# Shaping a nanobody for a Nudix hydrolase domain

The target is a Nudix hydrolase domain-containing protein from the Parcubacteria group.

Target sequence: MKSYTLGFVFNTDLSKVLLMEKQHPDWQRGKYNGIGGKIEEGEESRACIVREIEEESGLSTEEADWIYIGVLKAEEYVVDVYALVYMGARTDAVTTTDERVEWFSTVSLPDKVIPNLRWMVPFALDKITNKEVRHFMAEYP

Starting nanobody, numbered sequentially along the chain: QVQLVESGGGLVQPGRSLRLSCAASGYISRIRLMAWYRQAPGKQRELVASILDNGKSGYADSVKGRFTISRDNGKNTVYLQMNSLKPEDTAVYYCNVIYLEYWGQGTQVTVSS

Predicted starting complex, target first:
Amino acid sequence: MKSYTLGFVFNTDLSKVLLMEKQHPDWQRGKYNGIGGKIEEGEESRACIVREIEEESGLSTEEADWIYIGVLKAEEYVVDVYALVYMGARTDAVTTTDERVEWFSTVSLPDKVIPNLRWMVPFALDKITNKEVRHFMAEYP
Amino acid sequence: QVQLVESGGGLVQPGRSLRLSCAASGYISRIRLMAWYRQAPGKQRELVASILDNGKSGYADSVKGRFTISRDNGKNTVYLQMNSLKPEDTAVYYCNVIYLEYWGQGTQVTVSS
């Protein structure tokens, strides 16, 4: 069982979301996803998303800033999904790897997003604006 | 429904201060993110400042250092303290629960000598 994090970073008025053009793994190549990665041995899930966001986009965040929004479960992996409202400048986010990061409109996501972003991004916005929204669980083969 | 009531606007001289208030009420019992926007004549509405329920806040570059957003979670009220006002701050100021796109009448701020 492999454990991952996935993070959606929004700007201060929730009009933009930070996405990554994936090069790895192959099935994601050329598509946009949130930013995340594998949870390392001995690493807590929230510590992982803080580390991955900084490594992949240069953004410094704190564990308490991340809102847990749900989990994707499959036979071979689990993904903890988080959202964050970044209160600094959008220009603080920079491409640091071969996977380019870019801000996109939350109401007009690019055509080549991983399909589940089309429900996860709106869900994240709902939970960001309303503390009473609970987390989701989605199952995959 | 969320109801938003802005207040505190007025006519002031350059260099002076004003404090705007925004009371939120209605269906949303716990509001995580609130903001102030402004719209000057002939301009697009722009974000001025936003604040999370934990107090973390963000500002437009044009107001950073002069404006302070704060909130009283017990009253579901957000404030905008506007110091060192300039003529270019003249606008109708709106508060908003971001994402809902509900806009009230706003409160007029006019900075003129």

Every structure and binding outcome here is a computed prediction rather than a measurement.

## CDR1 and its surroundings

Round 1. What does R30W+L33Y do to the starting nanobody?

Result: The modelled interaction gets much stronger, and this design becomes the incumbent, the best so far. R30 only grazed the target, whereas W30 lies against target N130 and E132 and forms a backbone hydrogen bond with K131. L33 touched only target L14. Y33 also reaches T12, V85, M87 and I128 and hydrogen-bonds to the T12 backbone. A ring with a polar tip plausibly suits this mostly nonpolar patch, though either replacement could drive the gain.

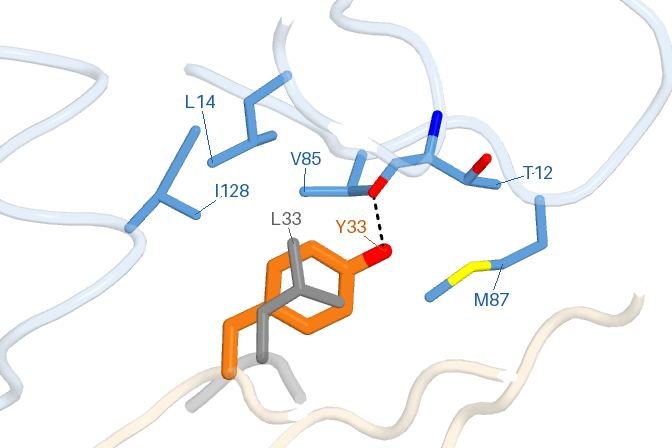
L33Y among target T12, L14, V85, M87 and I128, with the old side chain gray, the new one orange and target residues blue. Each close-up shows one of several predicted models, with close polar atoms joined by dashes; the discussion ignores those that don't recur across predictions.

Round 2. How does I31W+K56R compare with the incumbent?

Result: It is predicted to be very harmful. W31, like the isoleucine before it, scarcely meets the target. R56 keeps the salt bridge to target D65 and adds a hydrogen bond to the V85 backbone. However, binder W30 loses target N130 and binder Y33 loses V85, so the added bulk may disturb CDR1.

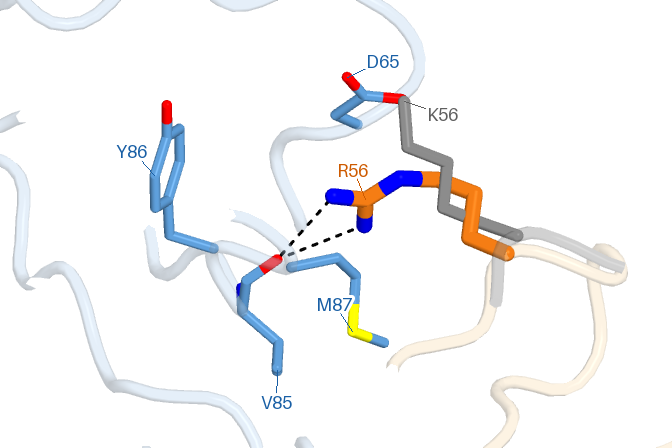
K56R beside target D65, V85, Y86 and M87.

Round 3. What follows from R32A+S50R?

Result: The pair is computed to be highly unfavorable, and no reliable complex emerges. Binder R32 rested on target I67, I128, T129 and K131 and hydrogen-bonded to the K127 backbone, a reach alanine lacks. R50 may also crowd the site where serine skimmed target T12 and M87.

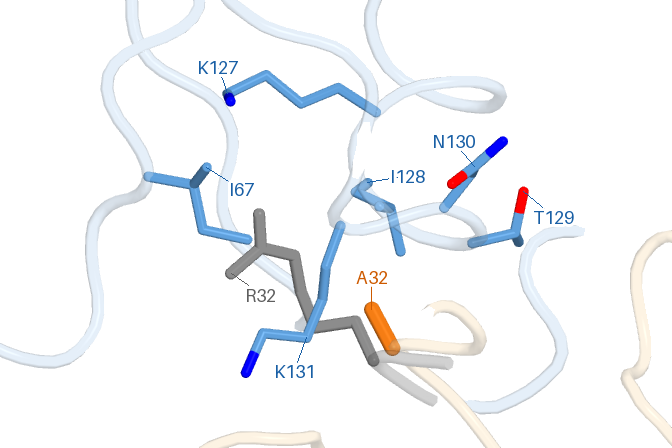
R32A with target I67 and K127 through K131.

Round 4. How does W30F+Y99G fare?

Result: It is predicted to weaken binding greatly. F30 keeps target K131 and E132 but loses N130. Y99 lay on target helix residues L125 and T129, where glycine makes no lasting contact. Both replacements remove aromatic surface, a likely cost.

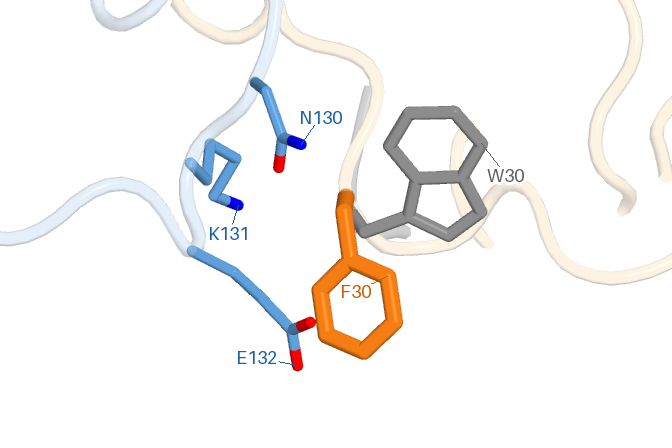
W30F beside target N130, K131 and E132.

Round 5. What is the effect of R32N+Y33F?

Result: The modelled interaction gets far weaker. The shorter N32 loses target I67 and I128 packing and hydrogen-bonds to the backbone of I128 instead of K127. F33, lacking a hydroxyl, loses the bond to target T12 and leaves V85, M87 and I128. Both length and a polar tip may matter here.

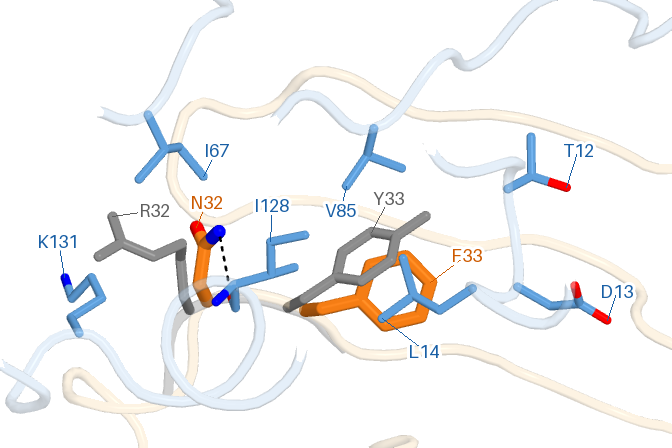
R32N+Y33F among target T12, D13, L14, I67, V85, I128 and K131.

## CDR2 and the patch around target D65

Round 6. Where does W30F+K56I lead?

Result: This pair is predicted to be strongly deleterious. I56 still touches target M87 but cannot replace lysine's salt bridge to D65. F30 again gives up target N130, and binder Y33 loses much of its nonpolar patch.

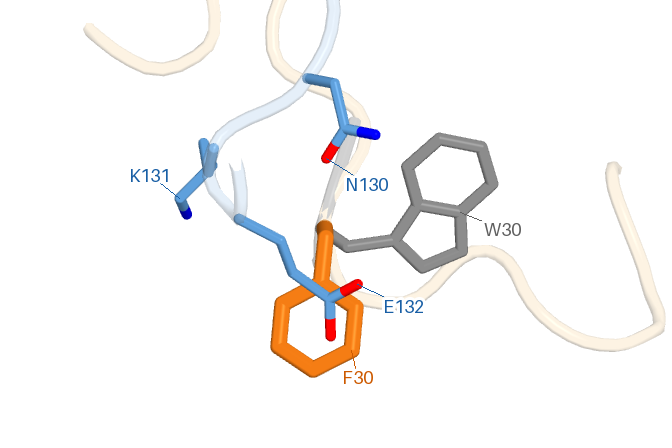
W30F with target N130, K131 and E132.

Round 7. What happens with K56V+S57Y?

Result: Predicted binding weakens sharply. V56 keeps target M87 but forfeits the D65 salt bridge, while Y57 grazes M87 just as serine did. Two losses with a nonpolar residue at binder position 56 suggest that its charge is useful, though neither isolates it.

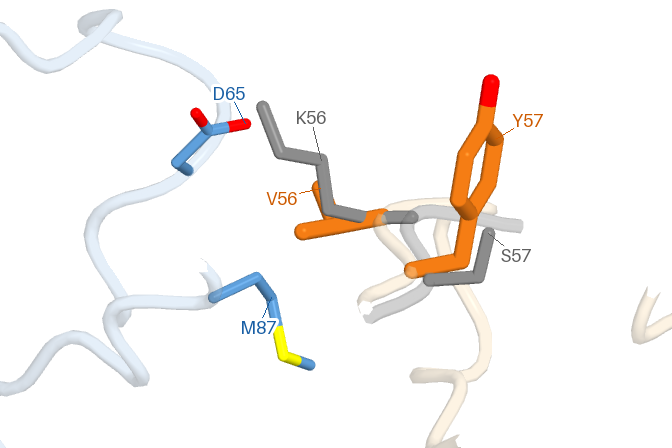
K56V+S57Y near target D65 and M87.

Round 8. What does L52F+K56R bring?

Result: The modelled interaction gets stronger, giving a new incumbent with both replacements. F52 covers target V85 as well as M87. R56 retains target D65 and M87, and its broad guanidinium group can donate more hydrogen bonds than lysine, plausibly explaining its added link to the V85 backbone. Since K56R also appeared in round 2, I31W becomes the likelier cause of that loss.

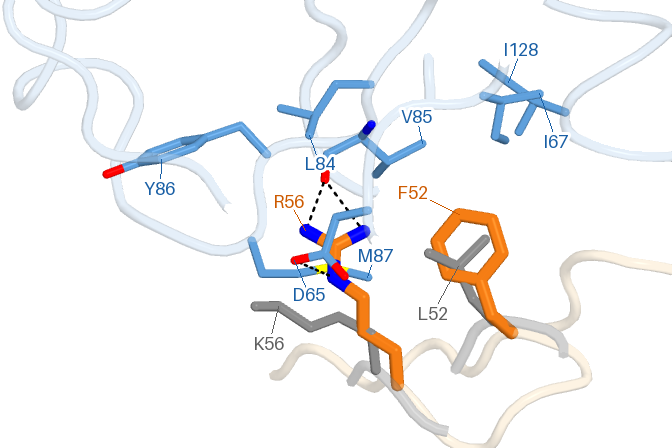
L52F+K56R amid target D65, I67, V85, M87 and I128.

## The loops along the target helix

Round 9. How does the incumbent respond to R32Y+Y99E?

Result: The change is predicted to be severely harmful, leaving no dependable binding pose. A rigid tyrosine may be unable to follow arginine's path to the target K127 backbone. Binder Y99 now rests on target L125 and D126, so glutamate there would remove a ring and risk repulsion from D126.

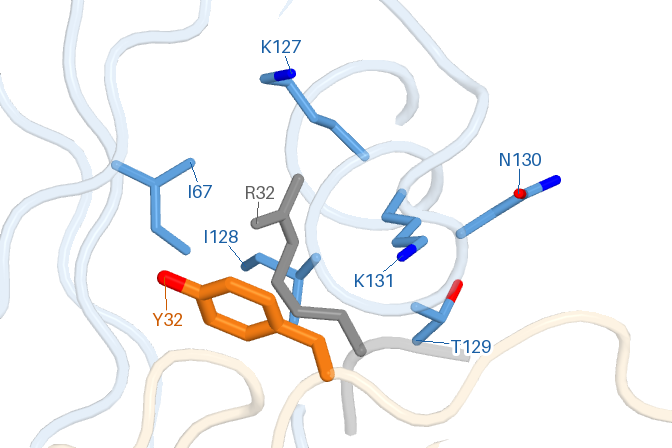
R32Y with target I67 and K127 through K131.

Round 10. What does W30F+Y99G do on this incumbent?

Result: It is computed to be unfavorable, though less so than in round 4. F30 lacks the contact with target N130, G99 abandons L125 and D126, and binder L100 comes away from target T129.

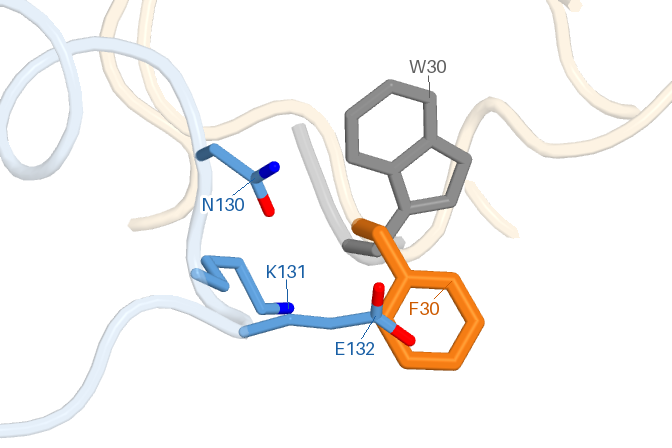
W30F next to target N130, K131 and E132.

Round 11. What comes of Y33R+Y99G?

Result: Binding is predicted to weaken drastically, with no trustworthy pose. R33 would put a charge where tyrosine met the nonpolar target residues L14, V85, M87 and I128. Y99G left the complex intact in round 10, which casts suspicion on R33.

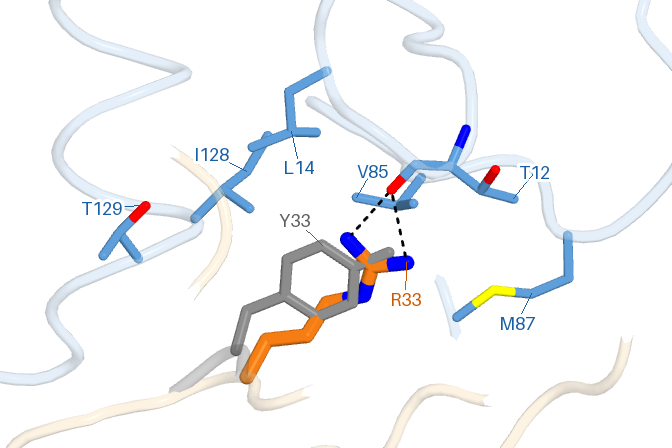
Y33R among target T12, L14, V85, M87, I128 and T129.

Round 12. How does S57A+Y99G compare?

Result: The modelled interaction gets weaker. Binder position 57 hardly touches target M87 with either side chain, while G99 again loses L125 and D126. The missing ring is the likelier cause, although binder D53 also loses its packing against target K131.

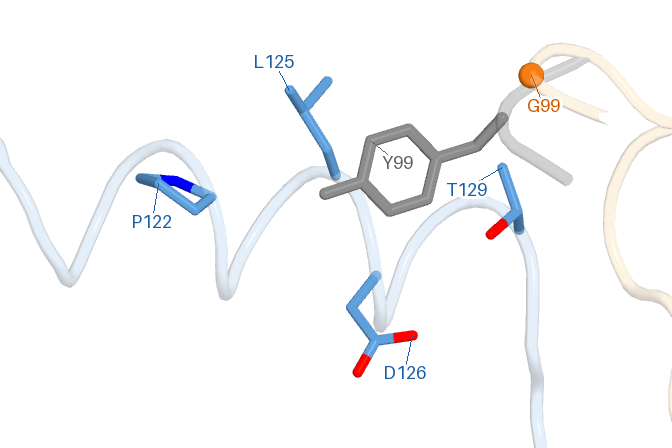
Y99G beside target P122, L125, D126 and T129.

## The rim of the interface

Round 13. What is the outcome of D53S+S57A?

Result: A strongly deleterious effect is predicted. Binder D53 formed a salt bridge with target K131, which the neutral serine only brushes. A57 remains peripheral, so the lost charge pair is the more plausible explanation.

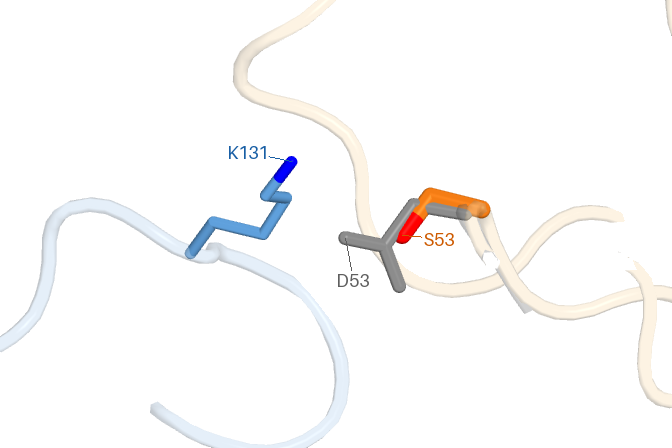
D53S beside target K131.

Round 14. What does W30F+R56K do?

Result: It is predicted to weaken binding. K56 preserves the salt bridge to target D65 but not the hydrogen bond to the V85 backbone, and F30 once more loses target N130. The two costs cannot be separated.

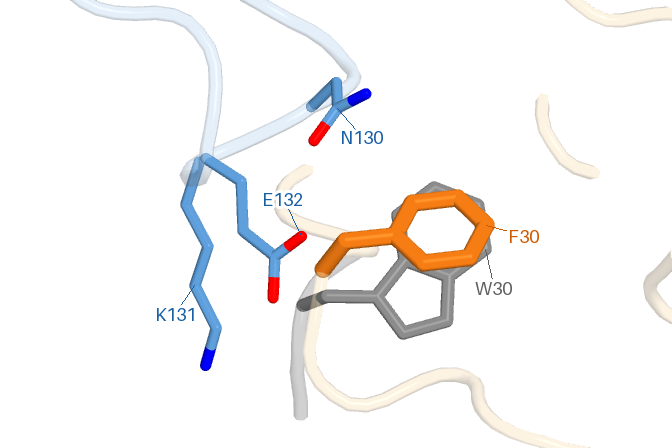
W30F against target N130, K131 and E132.

Round 15. How does G58R+L100R fare?

Result: It is computed to be very unfavorable, and the binder has no convincing placement. G58 lay at the edge of target M87, and L100 rested on T129. Two long, charged side chains may fit poorly, but without a pose this is conjecture.

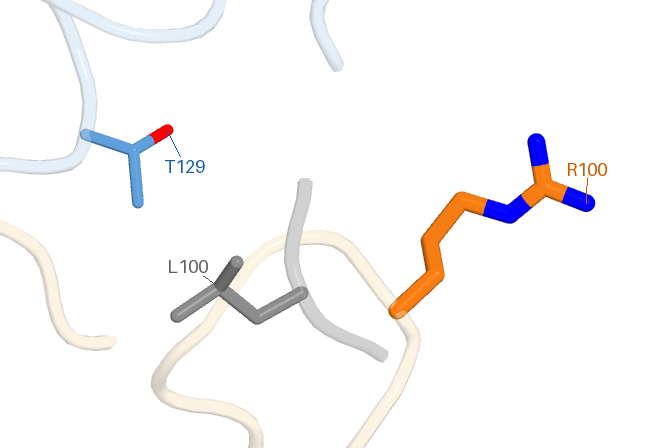
L100R near target T129, with the variant laid onto the earlier design's pose.

Round 16. What follows from F52L+L100Y?

Result: The pair is predicted to be beneficial and becomes the incumbent. L52 holds target V85 and M87, as phenylalanine did. Y100 keeps target T129, adds D126 and N130, and hydrogen-bonds to D126, making it the likelier contributor. CDR1 also adjusts: binder I28 meets target N130 and binder S29 bonds to E132, while W30 lets go of both.

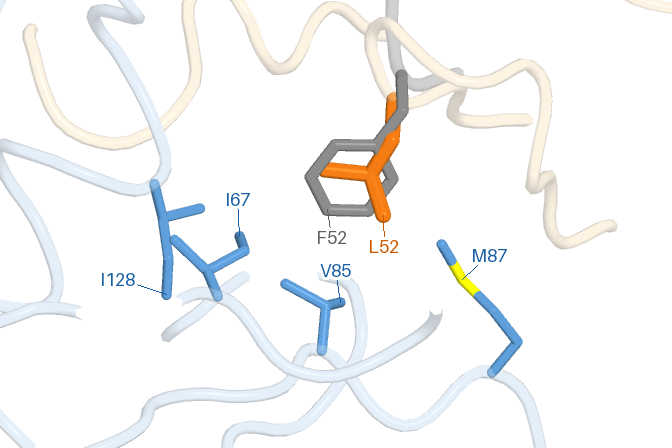
F52L among target I67, V85, M87 and I128.

Round 17. What is the effect of I28L+S57I?

Result: The modelled interaction gets much weaker. L28 loses isoleucine's contact with target N130, and I57 still only skims M87. Binder S29 loses its backbone bond to target E132, and binder Y33 leaves V85 and I128. CDR1 may be sensitive to side-chain shape, but the contacts do not fully explain so large a drop.

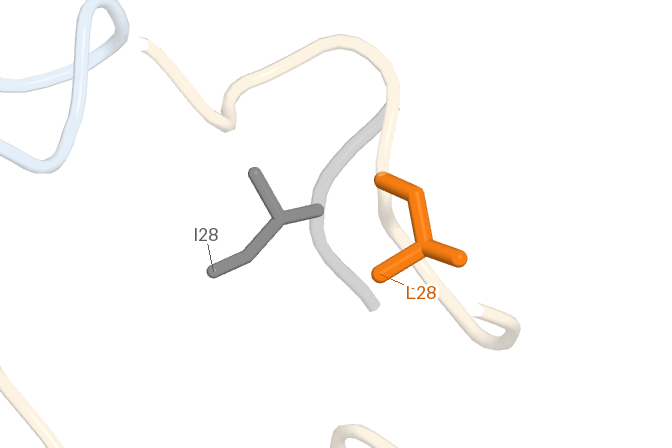
I28L, with the old binder laid onto the new pose and no target residue near enough to draw.

## What the target asks of a binder

The best design comes from round 16. It carries R30W+L33Y+K56R+L100Y and is predicted to bind far more strongly than the starting nanobody, in a confidently modelled complex.

Its sequence: QVQLVESGGGLVQPGRSLRLSCAASGYISWIRYMAWYRQAPGKQRELVASILDNGRSGYADSVKGRFTISRDNGKNTVYLQMNSLKPEDTAVYYCNVIYYEYWGQGTQVTVSS

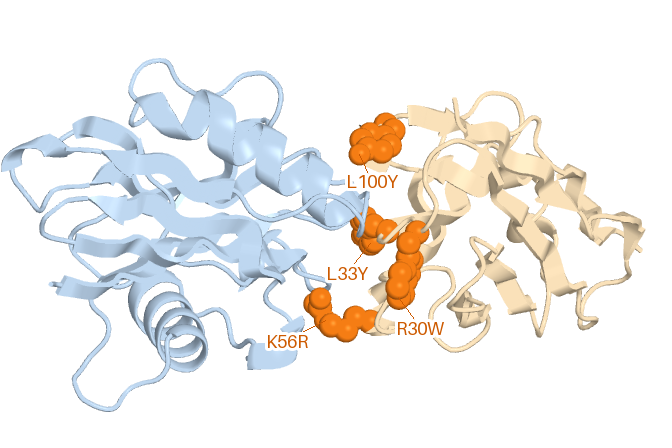
The whole final complex, with the target pale blue, the binder pale orange and the side chains that differ from the start as orange spheres.

Because the replacements came in pairs, single-position preferences are inferences. In CDR1, the predictions favor Y33, with its ring on target L14, V85, M87 and I128 and a hydrogen bond to T12. They also favor the long R32 reaching the target K127 backbone, and I28, S29 and W30 along target N130 to E132.

In CDR2, they favor complementary charges, with binder D53 facing target K131 and binder R56 facing D65. Position 52 suits a nonpolar side chain, leucine or phenylalanine, over target V85 and M87. In CDR3, they favor tyrosines at 99 and 100 against target L125, D126, T129 and N130.

The predictions argue against replacing R32, putting a charge at 33, neutralizing 53 or 56, shrinking the ring at 30 or removing the one at 99. Extra bulk at binder positions 31, 50, 57 and 58, which scarcely touch the target, appears only in designs predicted to bind much more weakly.